# Side-chain choices in a minibinder against a Pseudomonas DUF2750 protein

The site on this DUF2750 domain-containing protein from Pseudomonas poses a mixed chemical problem. A loop presents backbone groups that need hydrogen-bond partners, while a neighbouring helix places hydrophobic side chains beside charged ones. A binder has to cover the nonpolar surface without stranding polar groups away from water.

Target sequence: MQHHPKKISNIVSLSKKERYEYFLRKVTDSMKLWGLFDAGWATLQAENSTIVPLWPEECFAKICATNEWSNLEPQHIDLQSFIDKWIPGLEGDNHLCLIFPTPSDQGMIITAHSLHHDLKRELSQYE

Starting 80-residue minibinder: QSDGYLLLATILLSKRKGKLQFRSFYIEASPDGLKSLERARELVRENVDPNDPEERRAAEEAFEELDEIERRIREEIREQ

Computed backbone of the complex, before any changes:
């Protein structure tokens, strides 16, 4: 049941932790994740660090393209490219990830190291 | 070797209520990143009043930063 408004509403109503778990399952199943993009990937500044917001599916990124992000569009990132290229870069800069924010609830803030660990654990379940 | 497939850039993106708005972005150190830089230059040109000296200086600083990012992206591509 994808693309139904009721399903979307139910998923965004999940808790921060449940949305993080949903993100891990969906991203490892589809082998891609999403950010907001125009001229580059959107970031936030919080907790004296740069934080990059990421979503499991296009539609969830799109509903967050509001206010200062209204001119941005969802863009996918191949999961393999994320693990091989983004994760090392984010770790090297001590930058954080914001997983699955919604218009009404901030997502889970997590280190690239911890996210990498959780993604690898989720991927091993497909063996 | 490379510390950055992603390069953090502060780019002038828009004007709201007569004020220039800056936003930090990641830009990929790849050919796609070069396309991103051209889009960023376009946004700077679109949002700067060339008759306002302060906005002109801000735009010149933005172009200098974008040029430096381009040099770094091209260096990263060559070293792959």
């Amino acid at each position: 049941m994808q693309h139904h408004p009721k399903k979307i509403s139910n998923i965004v109503s999940l808790s921060k932790k449940e949305r993080y778990e949903y993100f891990l399952r969906k991203v490892t199943d589809s082998m891609k994740l999403w950010g907001l993009f125009d001229a580059g990937w959107a970031t936030l500044q919080a907790e004296n660090s740069t934080i990059v917001p990421l979503w499991p599916e296009e539609c969830f990124a799109k509903i967050c393209a509001t206010n200062e992000w209204s001119n941005l569009e969802p863009q996918h990132i191949d999961l393999q490219s994320f693990i091989d290229k983004w994760i090392p870069g984010l770790e090297g800069d001590n930058h954080l990830c914001l997983i699955f924010p919604t218009p009404s609830d901030q997502g889970m803030i997590i280190t690239a190291h911890s996210l990498h660990h959780d993604l690898k654990r989720e991927l091993s379940q497909y063996e | 070797q490379s510390d950055g497939y992603l390069l953090l850039a502060t780019i002038l993106l828009s004007k709201r209520k007569g004020k220039l708005q800056f936003r930090s972005f990641y830009i990929e150190a790849s050919p796609d990143g070069l396309k991103s830089l051209e889009r960023a230059r376009e946004l700077v040109r679109e949002n700067v009043d060339p008759n306002d000296p302060e906005e002109r200086r801000a735009a010149e600083e933005a172009f200098e930063e974008l040029d430096e990012i381009e040099r770094r992206i091209r260096e990263e591509i060559r070293e792959q």

All structures and outcomes here are computed predictions, with no laboratory measurement behind them.

Initially, the binder's second strand runs along target Gly40 to Thr43, its first strand reaches target Trp86 and Leu90, and its first helix meets target Asp38 and Ala39. Each step makes substitutions in the parent, the best binder so far, and they carry forward only if the variant ranks higher.

## 1. Leu6Asp + Phe25Thr + Arg39Ile

On the binder's first strand, Leu6 contacts target Trp86 and Leu90. Second-strand Phe25 covers target Gly40, Trp41, Ala42 and Leu72, and first-helix Arg39 forms a salt bridge with target Asp38. Replacing all three is expected to reduce affinity. No reliable pose emerges, so lost packing and lost charge pairing both remain possible causes.

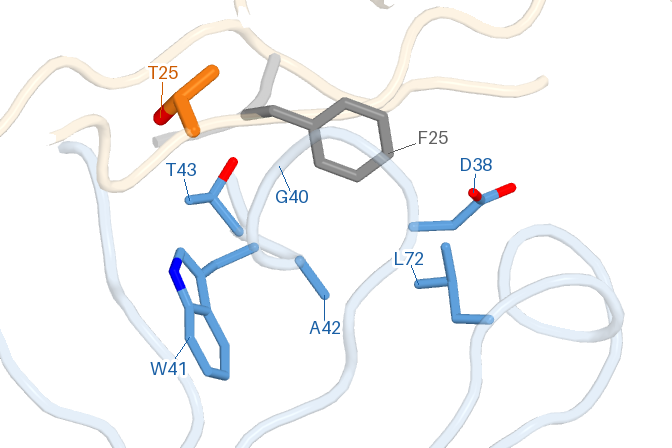
Phe25Thr near target Gly40, Trp41, Ala42 and Leu72, with the old side chain gray, the new one orange and target residues blue. The close-ups each come from a single predicted structure, whose polar contacts are dashed; the description keeps to bonds found in a majority of the models.

## 2. Ser24Gln + Glu28Asp + Arg39Met

On the second strand, Ser24 has a backbone hydrogen bond with target Thr43, and Glu28 grazes target Trp41 and Trp86. Arg39 pairs with target Asp38. The variant ranks lower and cannot be placed with confidence. Methionine cannot keep the salt bridge, though the other substitutions may also contribute.

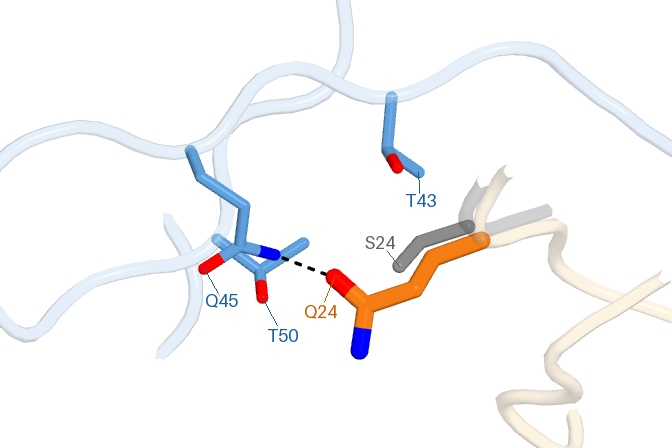
Ser24Gln beside target Thr43, Gln45 and Thr50.

## 3. Leu6Phe

Leu6, resting against target Trp86 and Leu90, becomes aromatic. Computed binding goes down. The new geometry is uncertain, but a rigid ring may fit this patch less well than branched leucine.

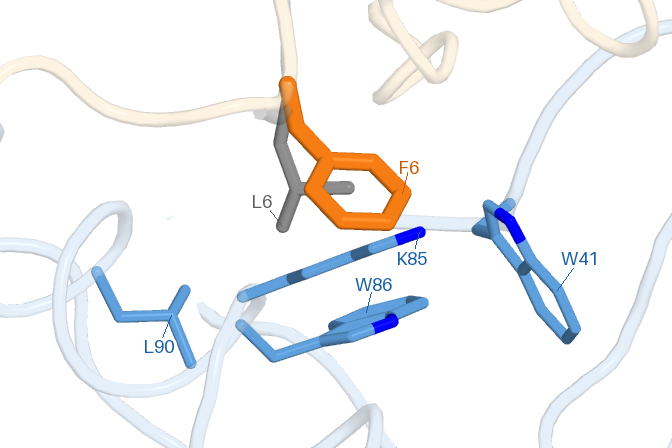
Leu6Phe with target Trp41, Lys85, Trp86 and Leu90.

## 4. Tyr26Ser

Second-strand Tyr26 pairs backbone to backbone with target Trp41, contacts target Trp41, Thr43, Thr50, Val52, Leu90 and His95, and hydrogen-bonds to that histidine. Serine gives a predicted loss, without a dependable pose. It is probably too small and polar to cover this surface.

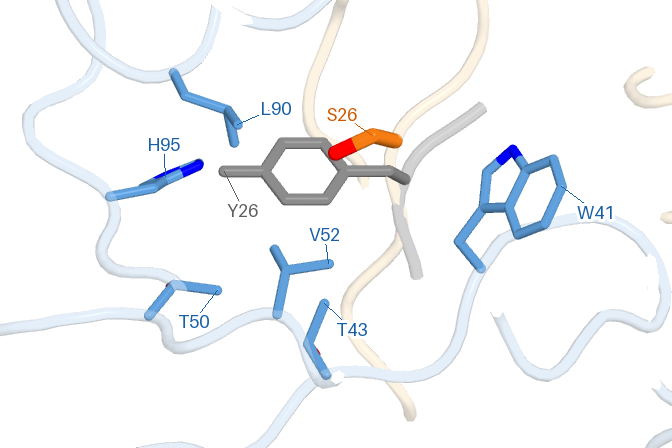
Tyr26Ser among target Trp41, Thr43, Val52 and His95.

## 5. Leu6Trp

The largest aromatic side chain replaces Leu6 at target Trp86 and Leu90. The design underperforms in silico, and its placement is unresolved. As with phenylalanine, shape seems to matter more than hydrophobic bulk.

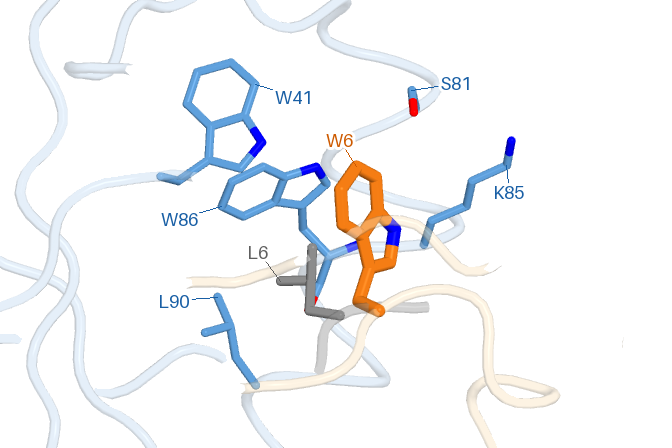
Leu6Trp near target Trp41, Trp86 and Leu90.

## 6. Asp3Tyr + Gln21Val + Tyr26Leu

Asp3, in the binder's opening loop, and second-strand Gln21 have no steady partners, whereas Tyr26 spans the surface between target Trp41 and His95. The combination brings a large predicted gain and becomes the parent.

Leu26 keeps the backbone bond to target Trp41 and touches target Thr43. Tyr3 brushes target Gly89, and Val21 makes no lasting contact. Target Trp41 loses its packing with binder Phe25 but gains a hydrogen bond with binder Glu28. Leucine may let the strand settle differently, although this step cannot apportion credit.

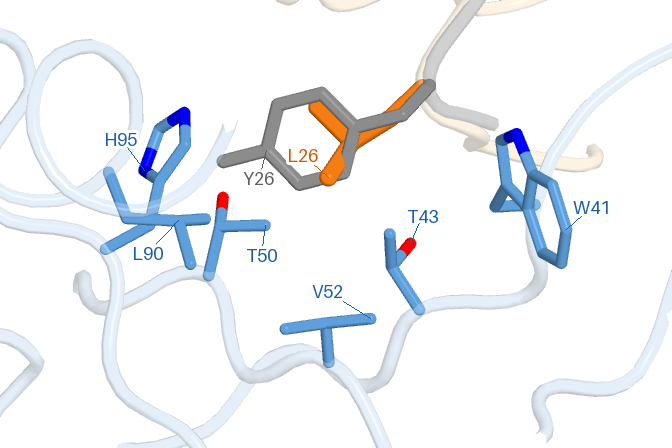
Tyr26Leu with target Trp41, Thr43, Val52 and His95.

## 7. Tyr5Trp + Glu28Phe

Loop residue Tyr5 lies against target Lys85 and Trp86, while Glu28 hydrogen-bonds to target Trp41 and touches target Trp86. The pair ranks lower. Phe28 reaches target Lys85 and Trp86, but Trp5 disengages. The new packing may not repay the lost hydrogen bond and tyrosine contacts.

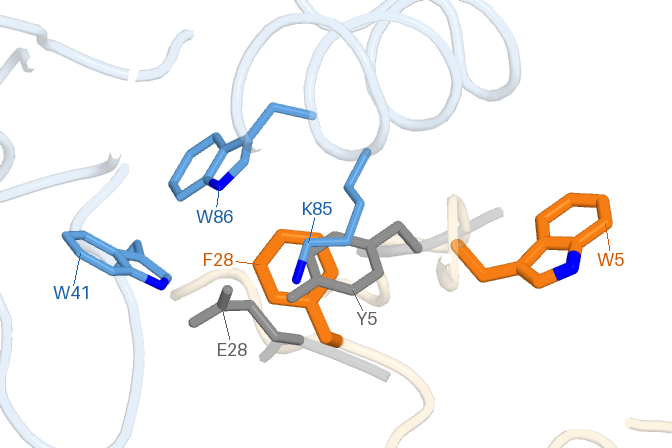
Glu28Phe and Tyr5Trp around target Trp41, Lys85 and Trp86.

## 8. Phe25Pro + Leu26Phe + Glu28Leu

Phe25 now covers target Ala39 and Gly40, and both Leu26 and Glu28 hydrogen-bond to target Trp41. Computed binding goes down sharply, leaving no trustworthy pose. Proline may distort the strand, and Leu28 cannot supply glutamate's side-chain hydrogen bond.

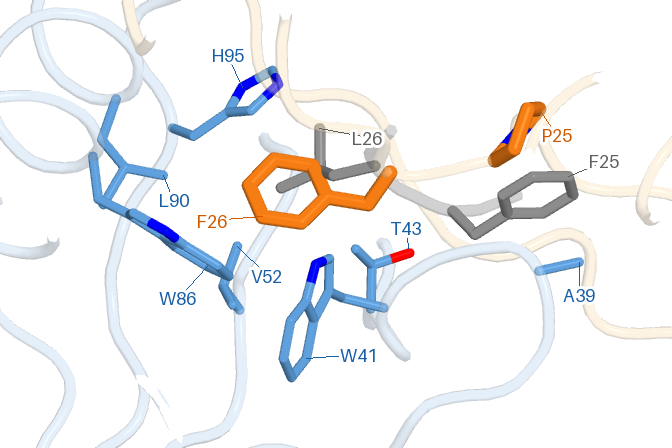
Leu26Phe and Phe25Pro near target Ala39, Trp41, Thr43 and Val52.

## 9. Leu8Tyr + Leu26Val

First-strand Leu8 only skims target Thr50, while Leu26 sits against target Thr43. The predicted loss is large. Yet Tyr8 reaches target Thr50, Asp93 and His95, and Val26 keeps the backbone bond while touching target Trp41, Thr43 and Trp86. These contacts do not explain the decline.

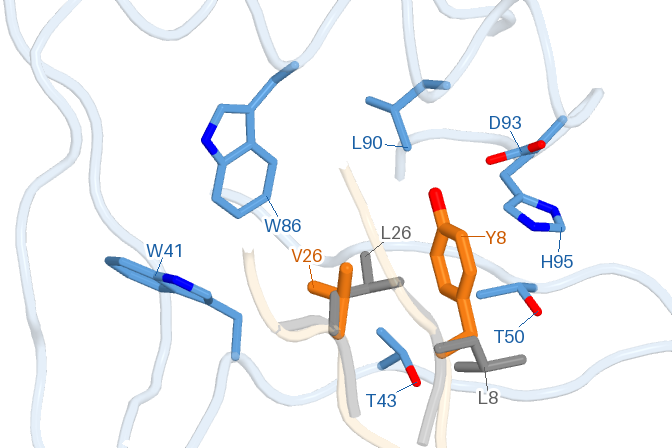
Leu26Val and Leu8Tyr with target Trp41, Thr43, Thr50, Asp93 and His95.

## 10. Gln1Asn + Leu13Val

Neither terminal Gln1 nor first-strand Leu13 steadily touches the target. The variant outperforms the parent in silico and replaces it. The new residues also lack steady contacts, so any effect is presumably indirect.

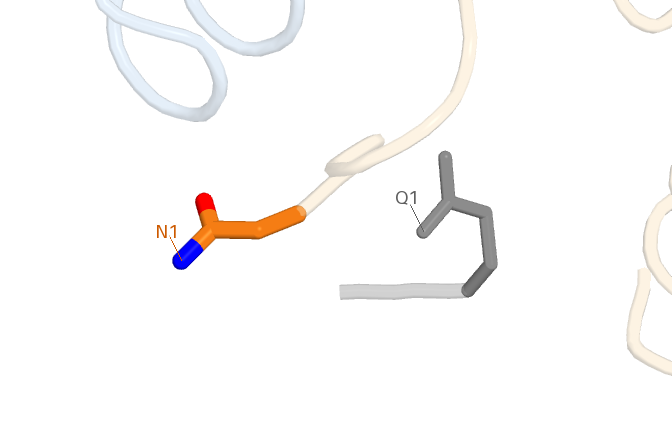
Gln1Asn, with the old binder overlaid on the new pose and no target residue near enough to draw.

## 11. Tyr3Asp + Leu6Ala + Phe25Gln

In this parent, Tyr3 meets target Gly92, Leu6 meets target Trp86 and Leu90, and Phe25 meets target Ala39 and Gly40. The variant ranks far lower. Asp3 and Ala6 lose contact, the binder shifts, and Glu28 releases target Trp41. Gln25 hydrogen-bonds to the target Gly40 backbone, apparently too little compensation for the hydrophobic side chains removed.

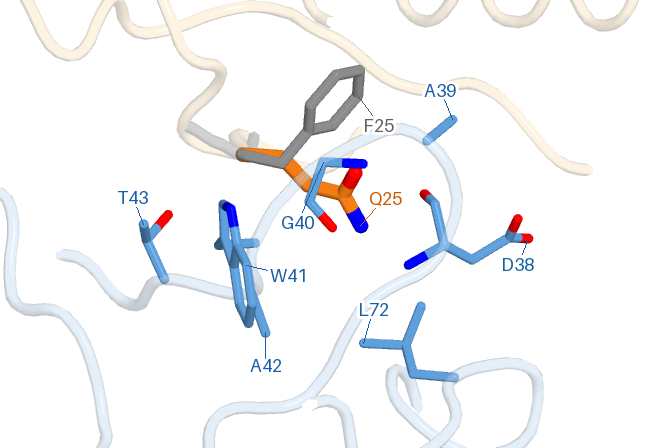
Phe25Gln beside target Ala39, Gly40, Trp41 and Ala42.

## 12. Ser2Gln + Leu6Trp + Ile27Val

Loop residue Ser2 lightly touches target Lys85, Pro88 and Gly89, Leu6 contacts target Trp86 and Leu90, and second-strand Ile27 grazes target Ala39. The set is expected to reduce affinity greatly. Trp6 trades target Leu90 for Gly89, and binder Tyr3 and Tyr5 lose their packing. The indole may crowd the opening loop, consistent with step 5.

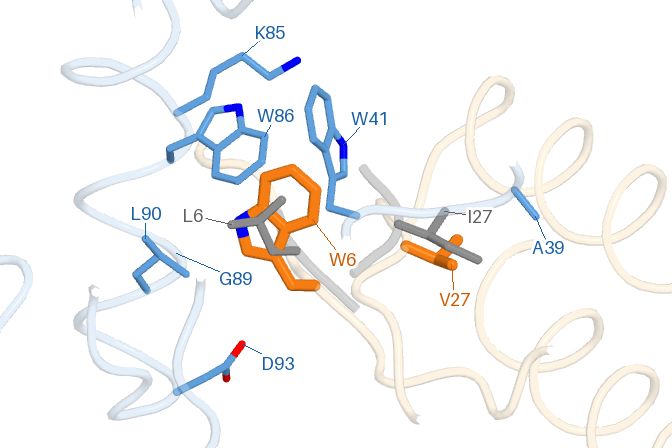
Leu6Trp and Ile27Val with target Ala39, Trp86, Gly89 and Leu90.

## 13. Ser2Leu

Ser2, at the fringe of target Lys85, Pro88 and Gly89, becomes hydrophobic. Computed binding is essentially unchanged, and the parent stays. Leu2 leans on target Lys85 while binder Arg23 loses a salt bridge to target Asp38, changes that may cancel or matter little.

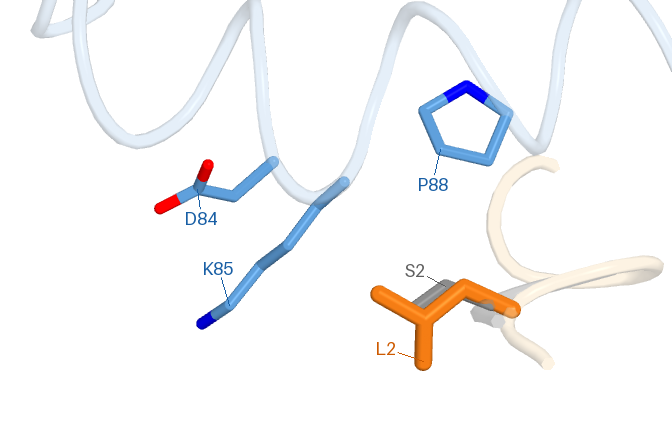
Ser2Leu near target Asp84, Lys85 and Pro88.

## 14. Arg23Tyr + Leu26His + Ser36Tyr

Second-strand Arg23 pairs with target Asp38, Leu26 contacts target Thr43 and Val52, and first-helix Ser36 hydrogen-bonds to the target Ala39 backbone. A large predicted loss follows, with no well-defined complex. Charge removal, histidine's polarity and crowding at position 36 are all plausible causes.

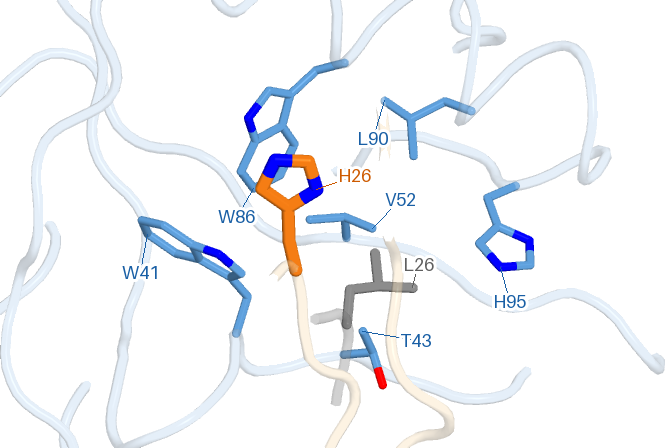
Leu26His among target Trp41, Thr43, Val52 and His95.

## 15. Leu6Met + Arg39Leu

Leu6 engages target Trp86 and Leu90, and Arg39 engages target Asp38 and Ala39. The variant underperforms markedly in silico. In a shifted pose, Met6 retains only target Trp86, Leu39 has no steady partner, and Glu28 loses its bond to target Trp41. Two separate anchors are probably loosened together.

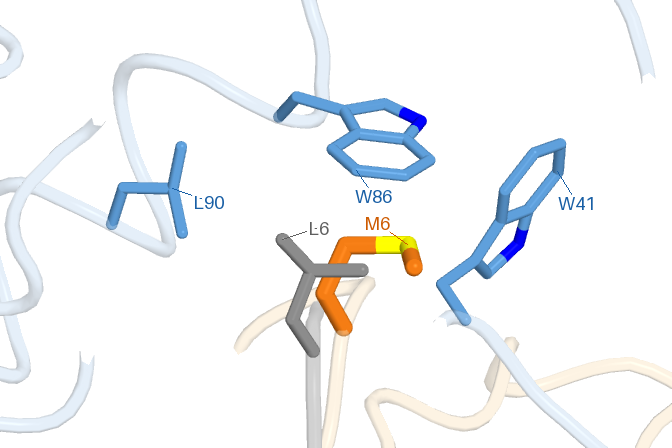
Leu6Met against target Trp41, Trp86 and Leu90.

## 16. Ser24Arg

Ser24, which has a backbone hydrogen bond with target Thr43, becomes long and cationic. This substitution is expected to enhance affinity and is carried forward. Arg24 keeps the bond and lies along target Gln45. Binder Phe25 adds packing with target Ala42, as does binder Arg39 with target Asp38, although binder Arg23 loses its salt bridge. Arginine's reach likely extends the interface.

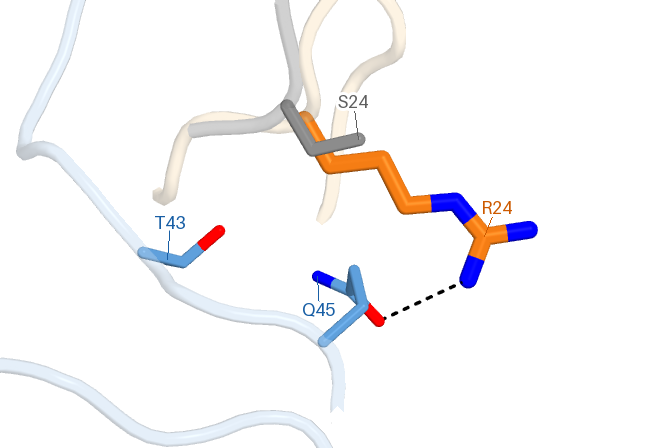
Ser24Arg beside target Thr43 and Gln45.

## 17. Leu26Tyr

Leu26, touching target Thr43 and Val52, reverts to the starting residue. Computed binding goes down. Tyr26 recovers its broad contacts, including the hydrogen bond to target His95, but Glu28 loses target Trp41 and Trp86. This isolates a preference for leucine, perhaps because it lets Glu28 engage, and suggests that it contributes to the gain in step 6.

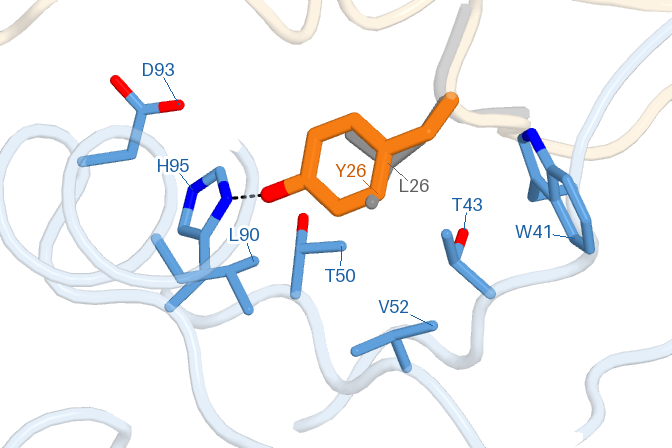
Leu26Tyr with target Trp41, Thr43, Val52 and His95.

## 18. Tyr5Trp + Leu8Asn + Ser36Tyr

Tyr5 contacts target Lys85 and Trp86, Leu8 brushes target Thr50, and Ser36 bonds to the target Ala39 backbone. The design ranks much lower. Trp5 keeps only target Lys85, Asn8 hydrogen-bonds to target His95, and Tyr36 rests on target Phe37 and Ala39. Losing the hydrogen bonds at binder positions 28 and 36 may outweigh these additions.

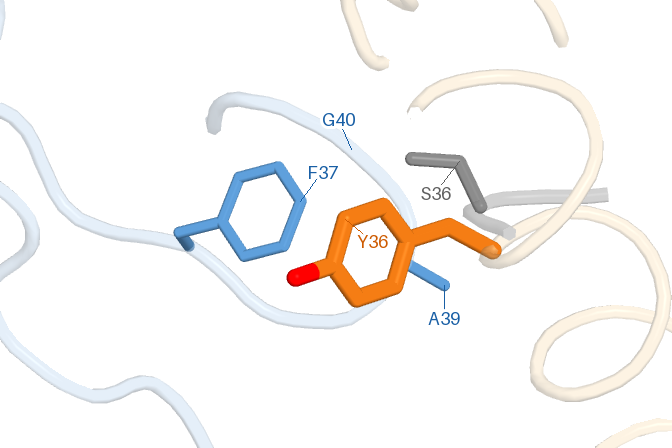
Ser36Tyr near target Phe37, Ala39 and Gly40.

## 19. Ile11Ser + Arg24Lys

First-strand Ile11 scarcely reaches target Ala39, while Arg24 engages target Thr43 and Gln45. The result is a steep predicted loss. Lys24 preserves both interactions and Ser11 gives up only a marginal one, so the contacts explain little. Serine might weaken the binder's own packing, but neither substitution is tested alone.

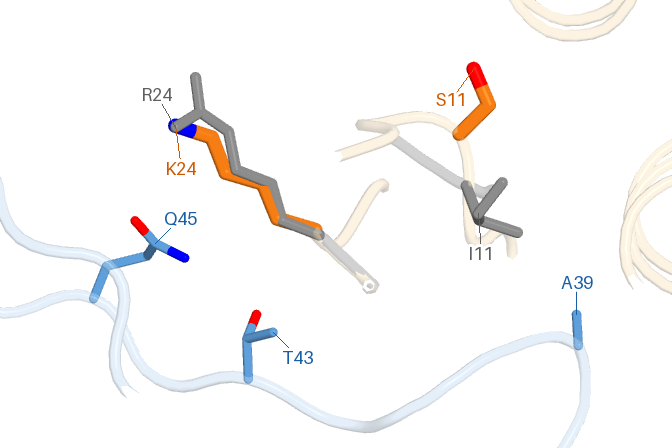
Arg24Lys and Ile11Ser with target Ala39, Thr43 and Gln45.

## What the predictions favor

The best design comes from step 16 and ranks far above the start, with a confidently predicted interface. It carries Gln1Asn + Asp3Tyr + Leu13Val + Gln21Val + Ser24Arg + Tyr26Leu.

Final sequence: NSYGYLLLATILVSKRKGKLVFRRFLIEASPDGLKSLERARELVRENVDPNDPEERRAAEEAFEELDEIERRIREEIREQ

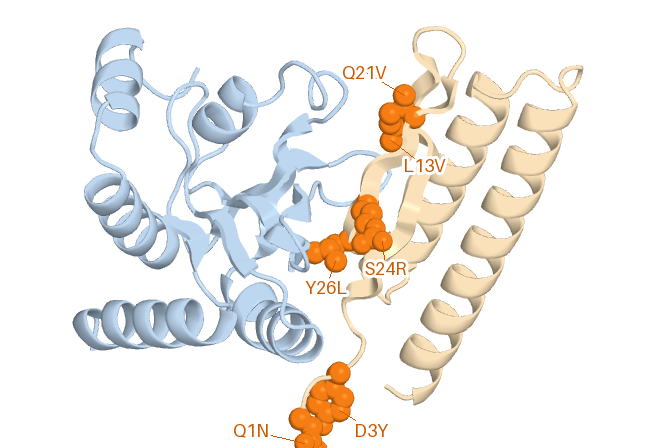
The final complex, with the target pale blue, the binder pale orange and side chains that differ from the start as orange spheres.

The predictions favor a binder strand held by backbone hydrogen bonds to target Trp41 and Thr43. Single substitutions give the clearest side-chain preferences: leucine over aromatics at position 6, against target Trp86 and Leu90; leucine over tyrosine, and tyrosine over serine, at position 26, against target Thr43 and Val52; and arginine over serine at position 24, beside target Gln45.

Combined substitutions suggest, less firmly, keeping aromatic Tyr5 on target Lys85 and Trp86, aromatic Phe25 across target Ala39 to Ala42, the Glu28 carboxylate at target Trp41, small polar Ser36 at the target Ala39 backbone, and cationic Arg39 at target Asp38. The predictions disfavor trading these interactions for extra bulk, since a side chain that touches more of this target often belongs to a design with weaker computed binding.